# Nanobody design against UPF0235 protein I41_22830

A leucine in a strand of the target offered the starting nanobody both a backbone to pair with and a side chain to pack against. It lay within the modelled site on UPF0235 protein I41_22830, from Pirellulales. Every structure and binding effect described here came from computation, with nothing measured.

Target sequence: MTPLESHPQGAVIRVKARPGARRNALAGHHDGALRVDVTAAPEKGKANDAIIVLLAKSFGIAKSSIELISSPANPQKRFLLAGVDLAAVEKRLSELL

Starting nanobody: QVQLQESGGGLVQAGGSLRLSCAASGRTSSINLMAWFRQTPGKEREFVAAIIWNLDILLYADSVKGRLTISRGNAKNTVSLQMNVLKPDDTAVYYCAASRNDYVKNIDYWGQGTQVTVSS

Predicted starting complex, target first:
Amino acid sequence: MTPLESHPQGAVIRVKARPGARRNALAGHHDGALRVDVTAAPEKGKANDAIIVLLAKSFGIAKSSIELISSPANPQKRFLLAGVDLAAVEKRLSELL
Amino acid sequence: QVQLQESGGGLVQAGGSLRLSCAASGRTSSINLMAWFRQTPGKEREFVAAIIWNLDILLYADSVKGRLTISRGNAKNTVSLQMNVLKPDDTAVYYCAASRNDYVKNIDYWGQGTQVTVSS
Repeated sequence: MTPLESHPQGAVIRVKARPGARRNALAGHHDGALRVDVTAAPEKGKANDAIIVLLAKSFGIAKSSIELISSPANPQKRFLLAGVDLAAVEKRLSELL
Repeated sequence: QVQLQESGGGLVQAGGSLRLSCAASGRTSSINLMAWFRQTPGKEREFVAAIIWNLDILLYADSVKGRLTISRGNAKNTVSLQMNVLKPDDTAVYYCAASRNDYVKNIDYWGQGTQVTVSS
């Protein structure tokens, strides 16, 4: 099951985060979400900002195009990738995994 | 032309650890991805982990679950695979791989493989 879904403004990616990791990583799929390791602390905001940076690098899009749209404390995080073509980001994710 | 040389394989008891290393030589300036795959008899090679050099991103297969960790080695164009809490199911030939692209499904160069055997 893909962690990506269509959105009127682009696409949404579901993320399961592991903050406080030793390295930033894309660590496969889990329960329909992309597992993401970030070195940033688990405190609200810091981990979310680090995830945005990692997603921006992974998909080659601007950090400003990525917005957390689920509640900040929700462990099942949803990020809007604004202005993207869903098929293009699906293709890119398949190249990385 | 690129050559990949693995080292560090061997026999280990379940619960133990091993560290695999791979060094790339030859025309390495074009390499953008280095990775570990593994293969058990009768199955296709299975992706384990990768580094994408130009993005400084680590990738892990769904099945790895944190026990197998890829890292840059001490020397240029070297990667390591730290293998902890090993299980008999981890028994396989482990291959180093490299690519000019960032696609784990399009590998340009393969090492000869190193056997890892985990006894119960």

Numbering runs sequentially along each chain, with no antibody scheme. Binder Leu58 in CDR2 and Tyr60 in the framework made backbone hydrogen bonds to that leucine, target Leu26, while binder Leu59 packed against it and target Leu96. CDR2 also touched the target helix around Lys57, and CDR3 met the C-terminal helix at Arg92 and Glu95. Each trial was built on, and compared with, the parent sequence, meaning the best design up to that point.

## Trial 1: Asp102→Arg + Lys105→Thr

With Asp102→Arg + Lys105→Thr in CDR3, computed binding went down. Binder Asp102 had formed a salt bridge with target Arg92, while Lys105 only grazed target Ser94 and Leu97. The variant had no reliable pose. An arginine facing Arg92 could plausibly turn attraction into repulsion, though the two changes were not separated.

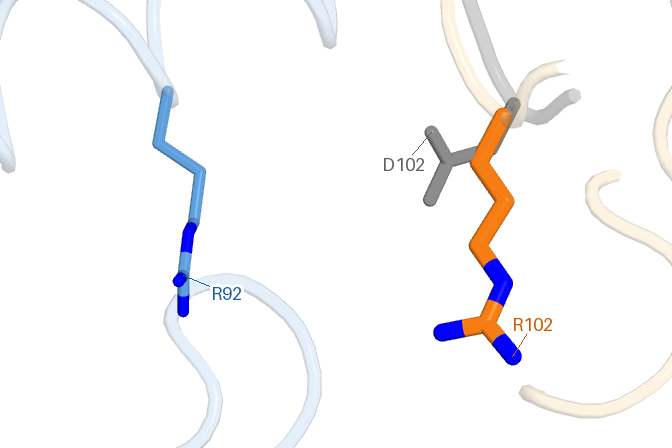
Asp102→Arg beside target Arg92, with the old side chain gray, the new one orange and target residues blue. Here and below, any dashes link polar atoms that lie close in one sampled model; a bond that most other predictions lack is treated as absent in the text.

## Trial 2: Leu55→Gly + Asp56→Ala

Leu55→Gly + Asp56→Ala in CDR2 sent computed binding down. The backbone of binder Leu55 had hydrogen-bonded to target Lys57, which Asp56 touched only lightly. The variant could not be placed with confidence. Glycine keeps the backbone groups but adds flexibility, so a looser loop or the missing charge may have been responsible.

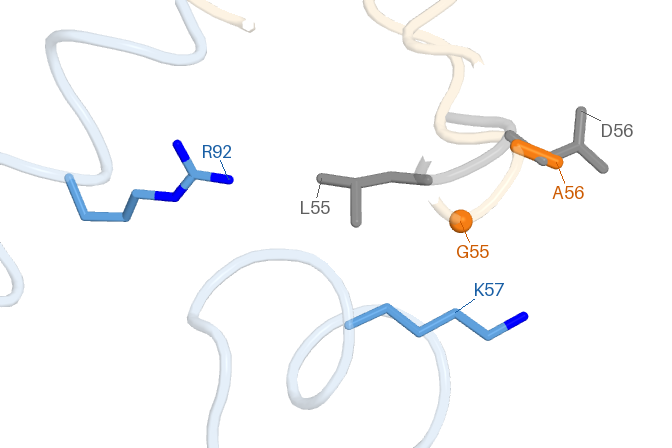
Leu55→Gly + Asp56→Ala with target Lys57 and Arg92.

## Trial 3: Ile57→Val + Val104→Thr

Computed binding went up sharply with Ile57→Val + Val104→Thr, and the pair entered the parent sequence. In CDR2, the smaller Val57 still packed against target Leu54 and Lys57 but no longer against Ser58. In CDR3, Val104 had merely brushed target Glu95 and Leu97. Thr104 paired backbone to backbone with Glu95 and also hydrogen-bonded to the main chain of Glu95 and Leu96. Binder Lys105 gained a bond to the backbone of target Leu97.

Threonine has roughly valine's shape but carries a hydroxyl, which suits the unpaired carbonyls at the end of a helix. That is a likely contribution, although neither change was tested alone.

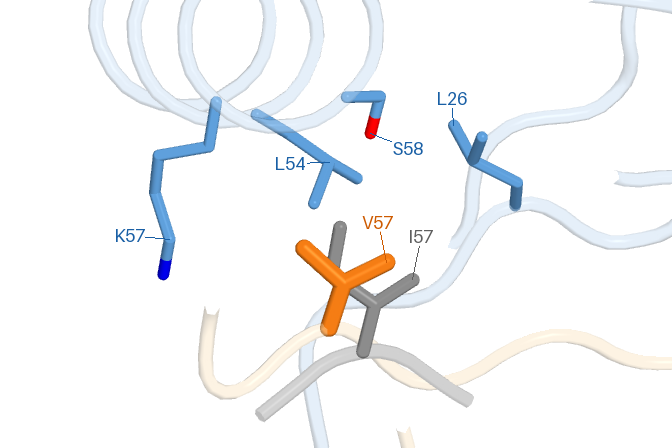
Ile57→Val with target Leu26, Leu54, Lys57 and Ser58.

## Trial 4: Leu58→Gln + Tyr103→Phe

Leu58→Gln + Tyr103→Phe brought computed binding far down. Binder Leu58 had rested on target Arg23 and Ala25 while pairing with the Leu26 backbone, and Tyr103 in CDR3 had lain against target Glu95. No dependable pose emerged. Either a polar glutamine on the strand or the loss of tyrosine's hydroxyl could have mattered.

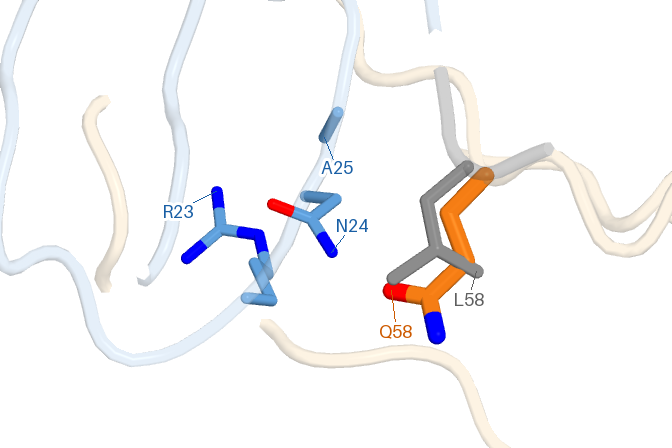
Leu58→Gln with target Arg23, Asn24 and Ala25.

## Trial 5: Asp102→Ser

On its own, Asp102→Ser took computed binding down steeply. The binder's salt bridge with target Arg92 became a hydrogen bond from a small, neutral side chain. Serine still reached the arginine, so simply keeping that contact was apparently not enough.

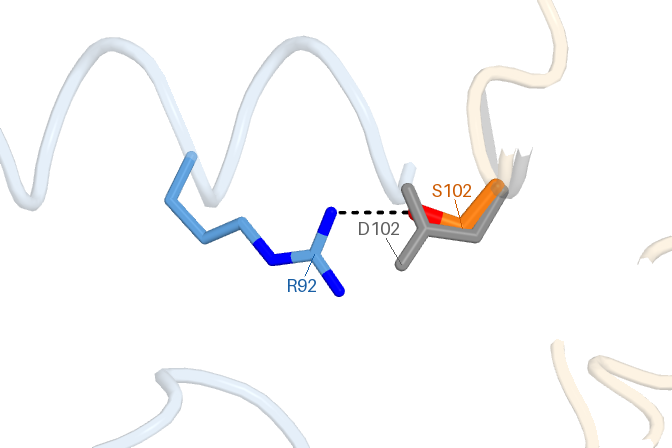
Asp102→Ser beside target Arg92.

## Trial 6: Ile52→Leu

With Ile52→Leu in CDR2, computed binding went up, and the change joined the parent sequence. Binder Ile52 had just touched target Leu96, and Leu52 lightly touched both Leu96 and Arg92. Leucine branches farther from the backbone and may fit better against this helix, but such faint contacts explain little.

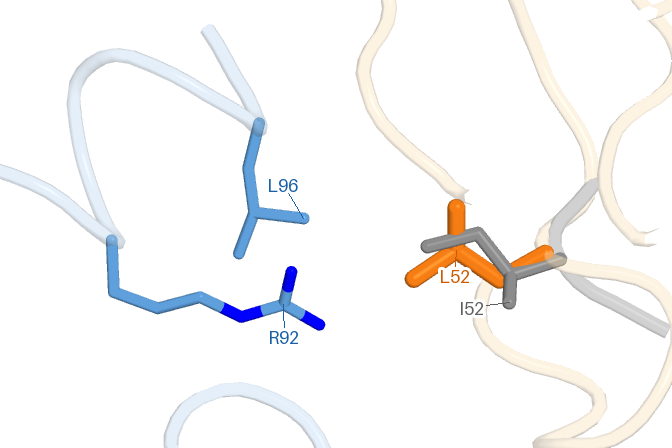
Ile52→Leu with target Arg92 and Leu96.

## Trial 7: Asp56→Asn + Lys105→Phe

Computed binding went down heavily after Asp56→Asn + Lys105→Phe. In the parent sequence, binder Asp56 by now formed a salt bridge with target Arg23, and Lys105 hydrogen-bonded to the backbone of target Ser94 and Leu97. The variant's placement was uncertain. Asparagine lacks the charge and a phenyl ring cannot donate such bonds, so both ends of the interface may have suffered.

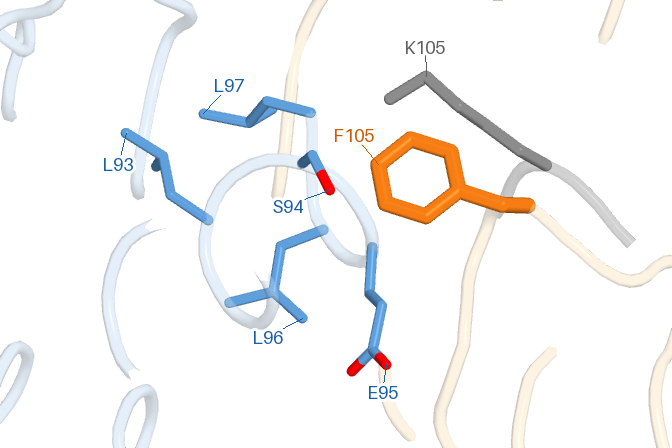
Lys105→Phe, laid onto the earlier design's pose, with target Leu93, Ser94, Glu95, Leu96 and Leu97.

## Trial 8: Leu59→Val + Asp102→Asn

Leu59→Val + Asp102→Asn drove computed binding well down. Binder Leu59 had packed on target Leu26 and Leu96, whereas the shorter valine only skimmed them and Leu97. Asn102 gave up the salt bridge, making only glancing contact with target Arg92 and Glu95.

Three other binder residues lost contacts: Leu55 its bond to target Lys57, Asp56 its bridge to Arg23, and Tyr60 its packing on Ala27. The interface seems to have loosened broadly, through either change or both.

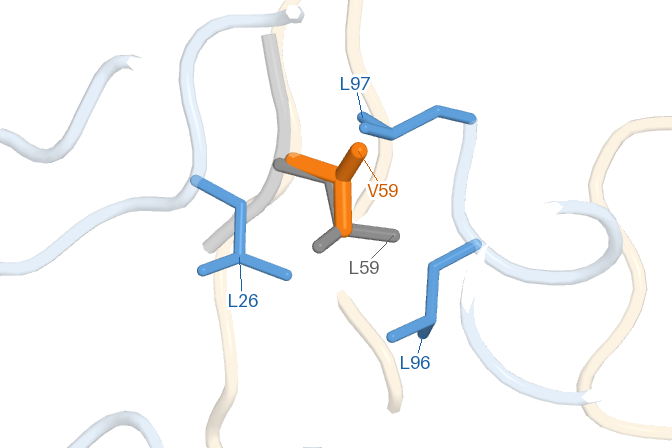
Leu59→Val with target Leu26, Leu96 and Leu97.

## Trial 9: Tyr103→Leu

After Tyr103→Leu, computed binding went down by a wide margin. The binder's new leucine packed on target Glu95 just as tyrosine had, so the contacts did not explain the drop. A wholly nonpolar side chain may be a poor neighbour for this charged residue.

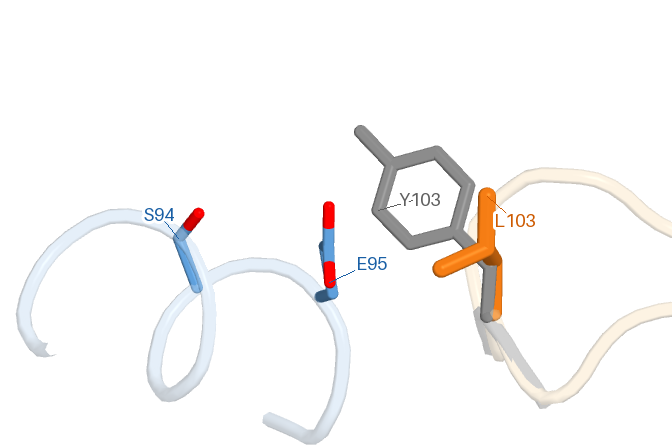
Tyr103→Leu with target Ser94 and Glu95.

## Trial 10: Asn32→Asp + Tyr103→Asp

Asn32→Asp + Tyr103→Asp left computed binding about level, and the parent sequence was retained. Binder position 32, in CDR1, had no lasting target contact in either form. Asp103 still packed on target Glu95, despite bringing like charges together. Binder Asp102 gained a backbone hydrogen bond to target Arg92, while Thr104 lost its bond to target Leu96. These shifts may have cancelled, and an aromatic ring at 103 appeared dispensable.

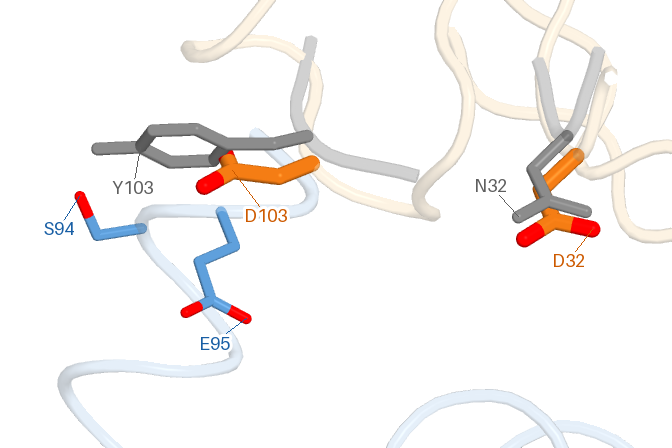
Asn32→Asp + Tyr103→Asp with target Ser94 and Glu95.

## Trial 11: Leu55→Phe + Leu59→Asn

With Leu55→Phe + Leu59→Asn, computed binding went a long way down. Binder Leu55 had bonded through its backbone to target Lys57, and Leu59 had sat against target Leu26 and Leu96. The variant lacked a trustworthy pose. A polar amide is a poor match for two leucines, although the bulkier ring at 55 could also have contributed.

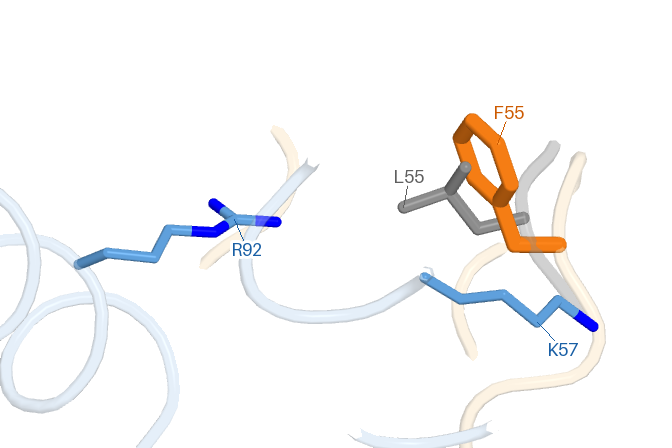
Leu55→Phe, laid onto the earlier design's pose, with target Lys57 and Arg92.

## Trial 12: Asp102→Thr

Computed binding held roughly steady with Asp102→Thr, which was not carried forward. Binder Thr102 replaced the salt bridge to target Arg92 with a hydrogen bond, as serine had done with a much poorer result. A negative charge was therefore not essential. Threonine's branching might steady the loop, but the contacts did not distinguish it from serine, and the parent sequence had also gained Leu52 between the two trials.

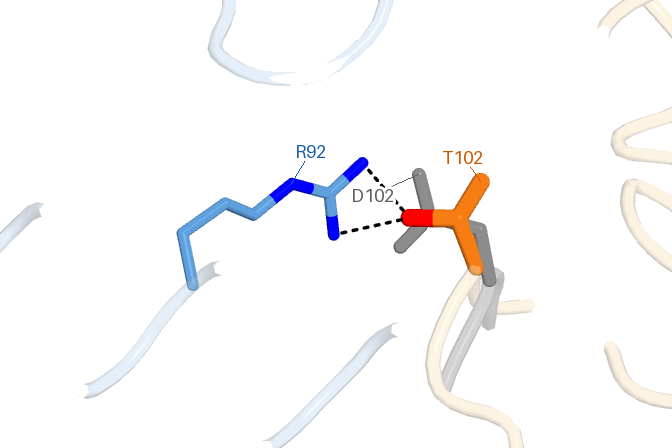
Asp102→Thr beside target Arg92.

## Trial 13: Leu59→Phe

Leu59→Phe alone pushed computed binding down sharply. Where binder Leu59 had packed on target Leu26 and Leu96, phenylalanine yielded no convincing pose. The ring is hydrophobic too, so size or shape was the likelier problem. Together with the valine and asparagine variants, which each carried a second change, this suggested a space closely fitted to leucine.

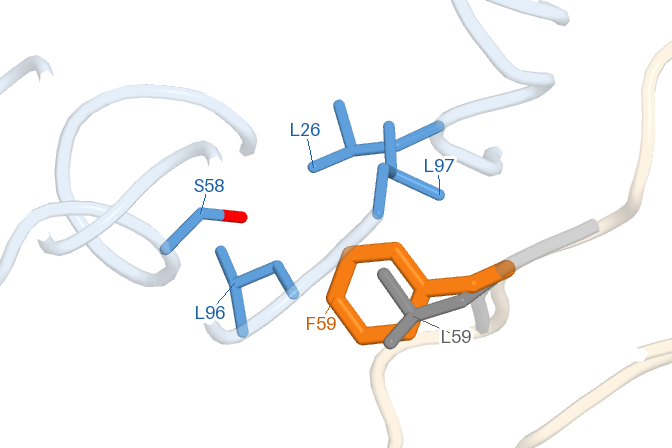
Leu59→Phe, laid onto the earlier design's pose, with target Leu26, Ser58, Leu96 and Leu97.

## Trial 14: Met34→Arg + Tyr103→Asn

Met34→Arg + Tyr103→Asn moved computed binding up, and both became part of the parent sequence. Binder position 34, in CDR1, made no persistent target contact before or after, and Asn103 packed on target Glu95 as tyrosine had. A small neutral amide may suit the glutamate, or Arg34 may act indirectly. The contacts did not settle which change helped.

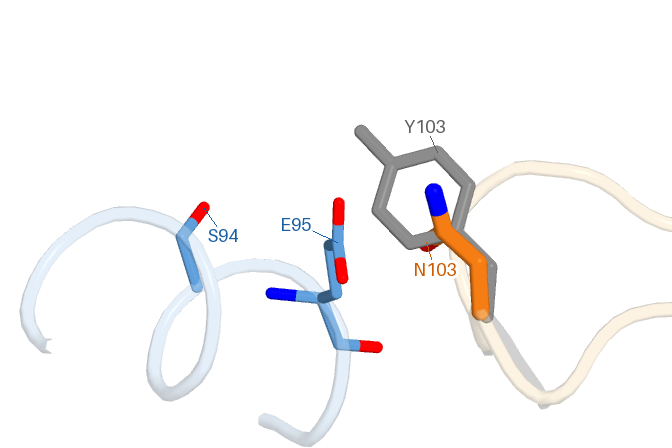
Tyr103→Asn with target Ser94 and Glu95.

## Trial 15: Asp56→Asn

Computed binding went down with Asp56→Asn, this time made alone. The binder's salt bridge with target Arg23 vanished, and Asn56 found no stable partner. Neighbouring Leu55 also lost its backbone bond to target Lys57. Since asparagine is nearly the same size as aspartate, the charge probably helped hold this part of CDR2 in place.

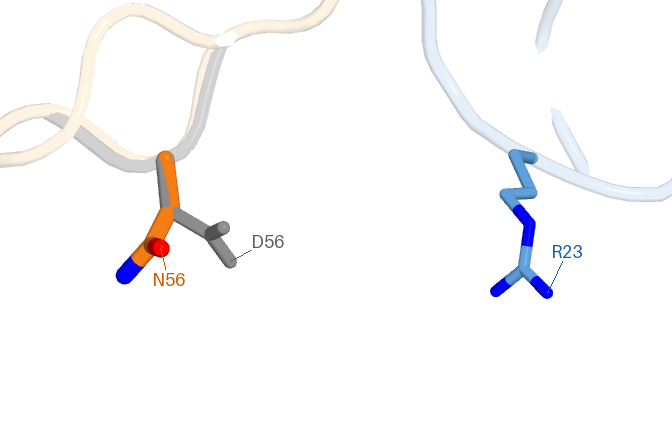
Asp56→Asn beside target Arg23.

## Trial 16: Asn103→Lys

Asn103→Lys made little difference to computed binding, so the parent sequence kept asparagine. Binder Lys103 packed on target Glu95 and added a salt bridge to it, while Thr104 gained packing on target Leu96. Salt bridges open to water often yield little, which may be why the extra contacts brought no clear advantage.

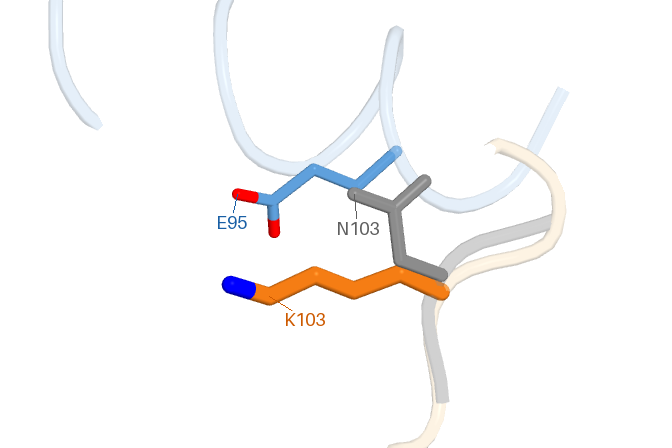
Asn103→Lys beside target Glu95.

## Trial 17: Leu52→Tyr

Leu52→Tyr sent computed binding far down. Binder Leu52 had by now come to pack on target Leu96, and tyrosine kept that packing while adding a hydrogen bond to the Leu96 backbone. Binder Val57 gained contact with target Leu26, but Leu59 shifted from target Leu96 to Leu97. Binder Leu55 lost its bond to target Lys57, and Tyr60 its packing on target Ala27. The large ring seems to have won its new bond by displacing its neighbours.

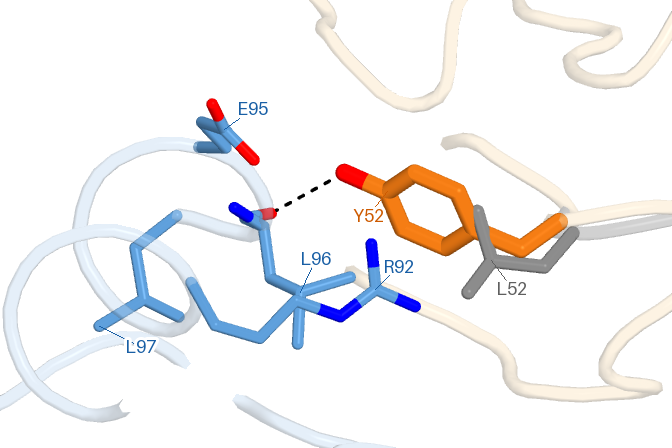
Leu52→Tyr with target Arg92, Glu95, Leu96 and Leu97.

## The final design

The best design overall came from trial 14 and carried Met34→Arg + Ile52→Leu + Ile57→Val + Tyr103→Asn + Val104→Thr. Its computed binding was far above that of the starting nanobody, and its interface was predicted with confidence.

Final sequence: QVQLQESGGGLVQAGGSLRLSCAASGRTSSINLRAWFRQTPGKEREFVAAILWNLDVLLYADSVKGRLTISRGNAKNTVSLQMNVLKPDDTAVYYCAASRNDNTKNIDYWGQGTQVTVSS

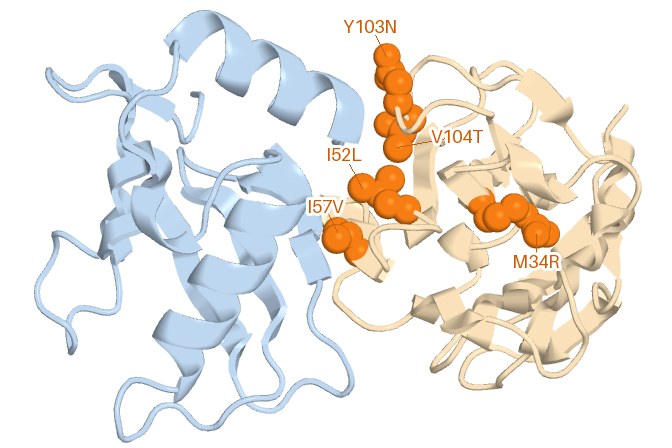
The whole final complex, with the target pale blue, the binder pale orange and side chains that differ from the start as orange spheres.

## What this target wants from a binder

The predictions favored a binder that paired its backbone with the target strand, through Leu58 to target Leu26 and Tyr60 to target Leu26 and Gly28. Beside that pairing they favored aliphatic side chains of moderate size: Leu59 against target Leu26 and Leu96, Leu52 against Leu96, and Val57 against target Leu54 and Lys57. Aromatic rings at 52 or 59 were strongly disfavored.

Around this core, the models preferred a negative Asp56 for target Arg23, with the Leu55 backbone bonded to target Lys57. In CDR3 they favored aspartate or threonine at 102, facing target Arg92, and argued against serine there. Thr104 and Lys105 supplied hydrogen bonds to the backbone at the target's C-terminal end, though neither was varied alone. Position 103, against target Glu95, accepted a range of polar side chains but fared badly with leucine. Added contacts did not ensure better predicted binding, least of all when they came with disturbed packing in CDR2.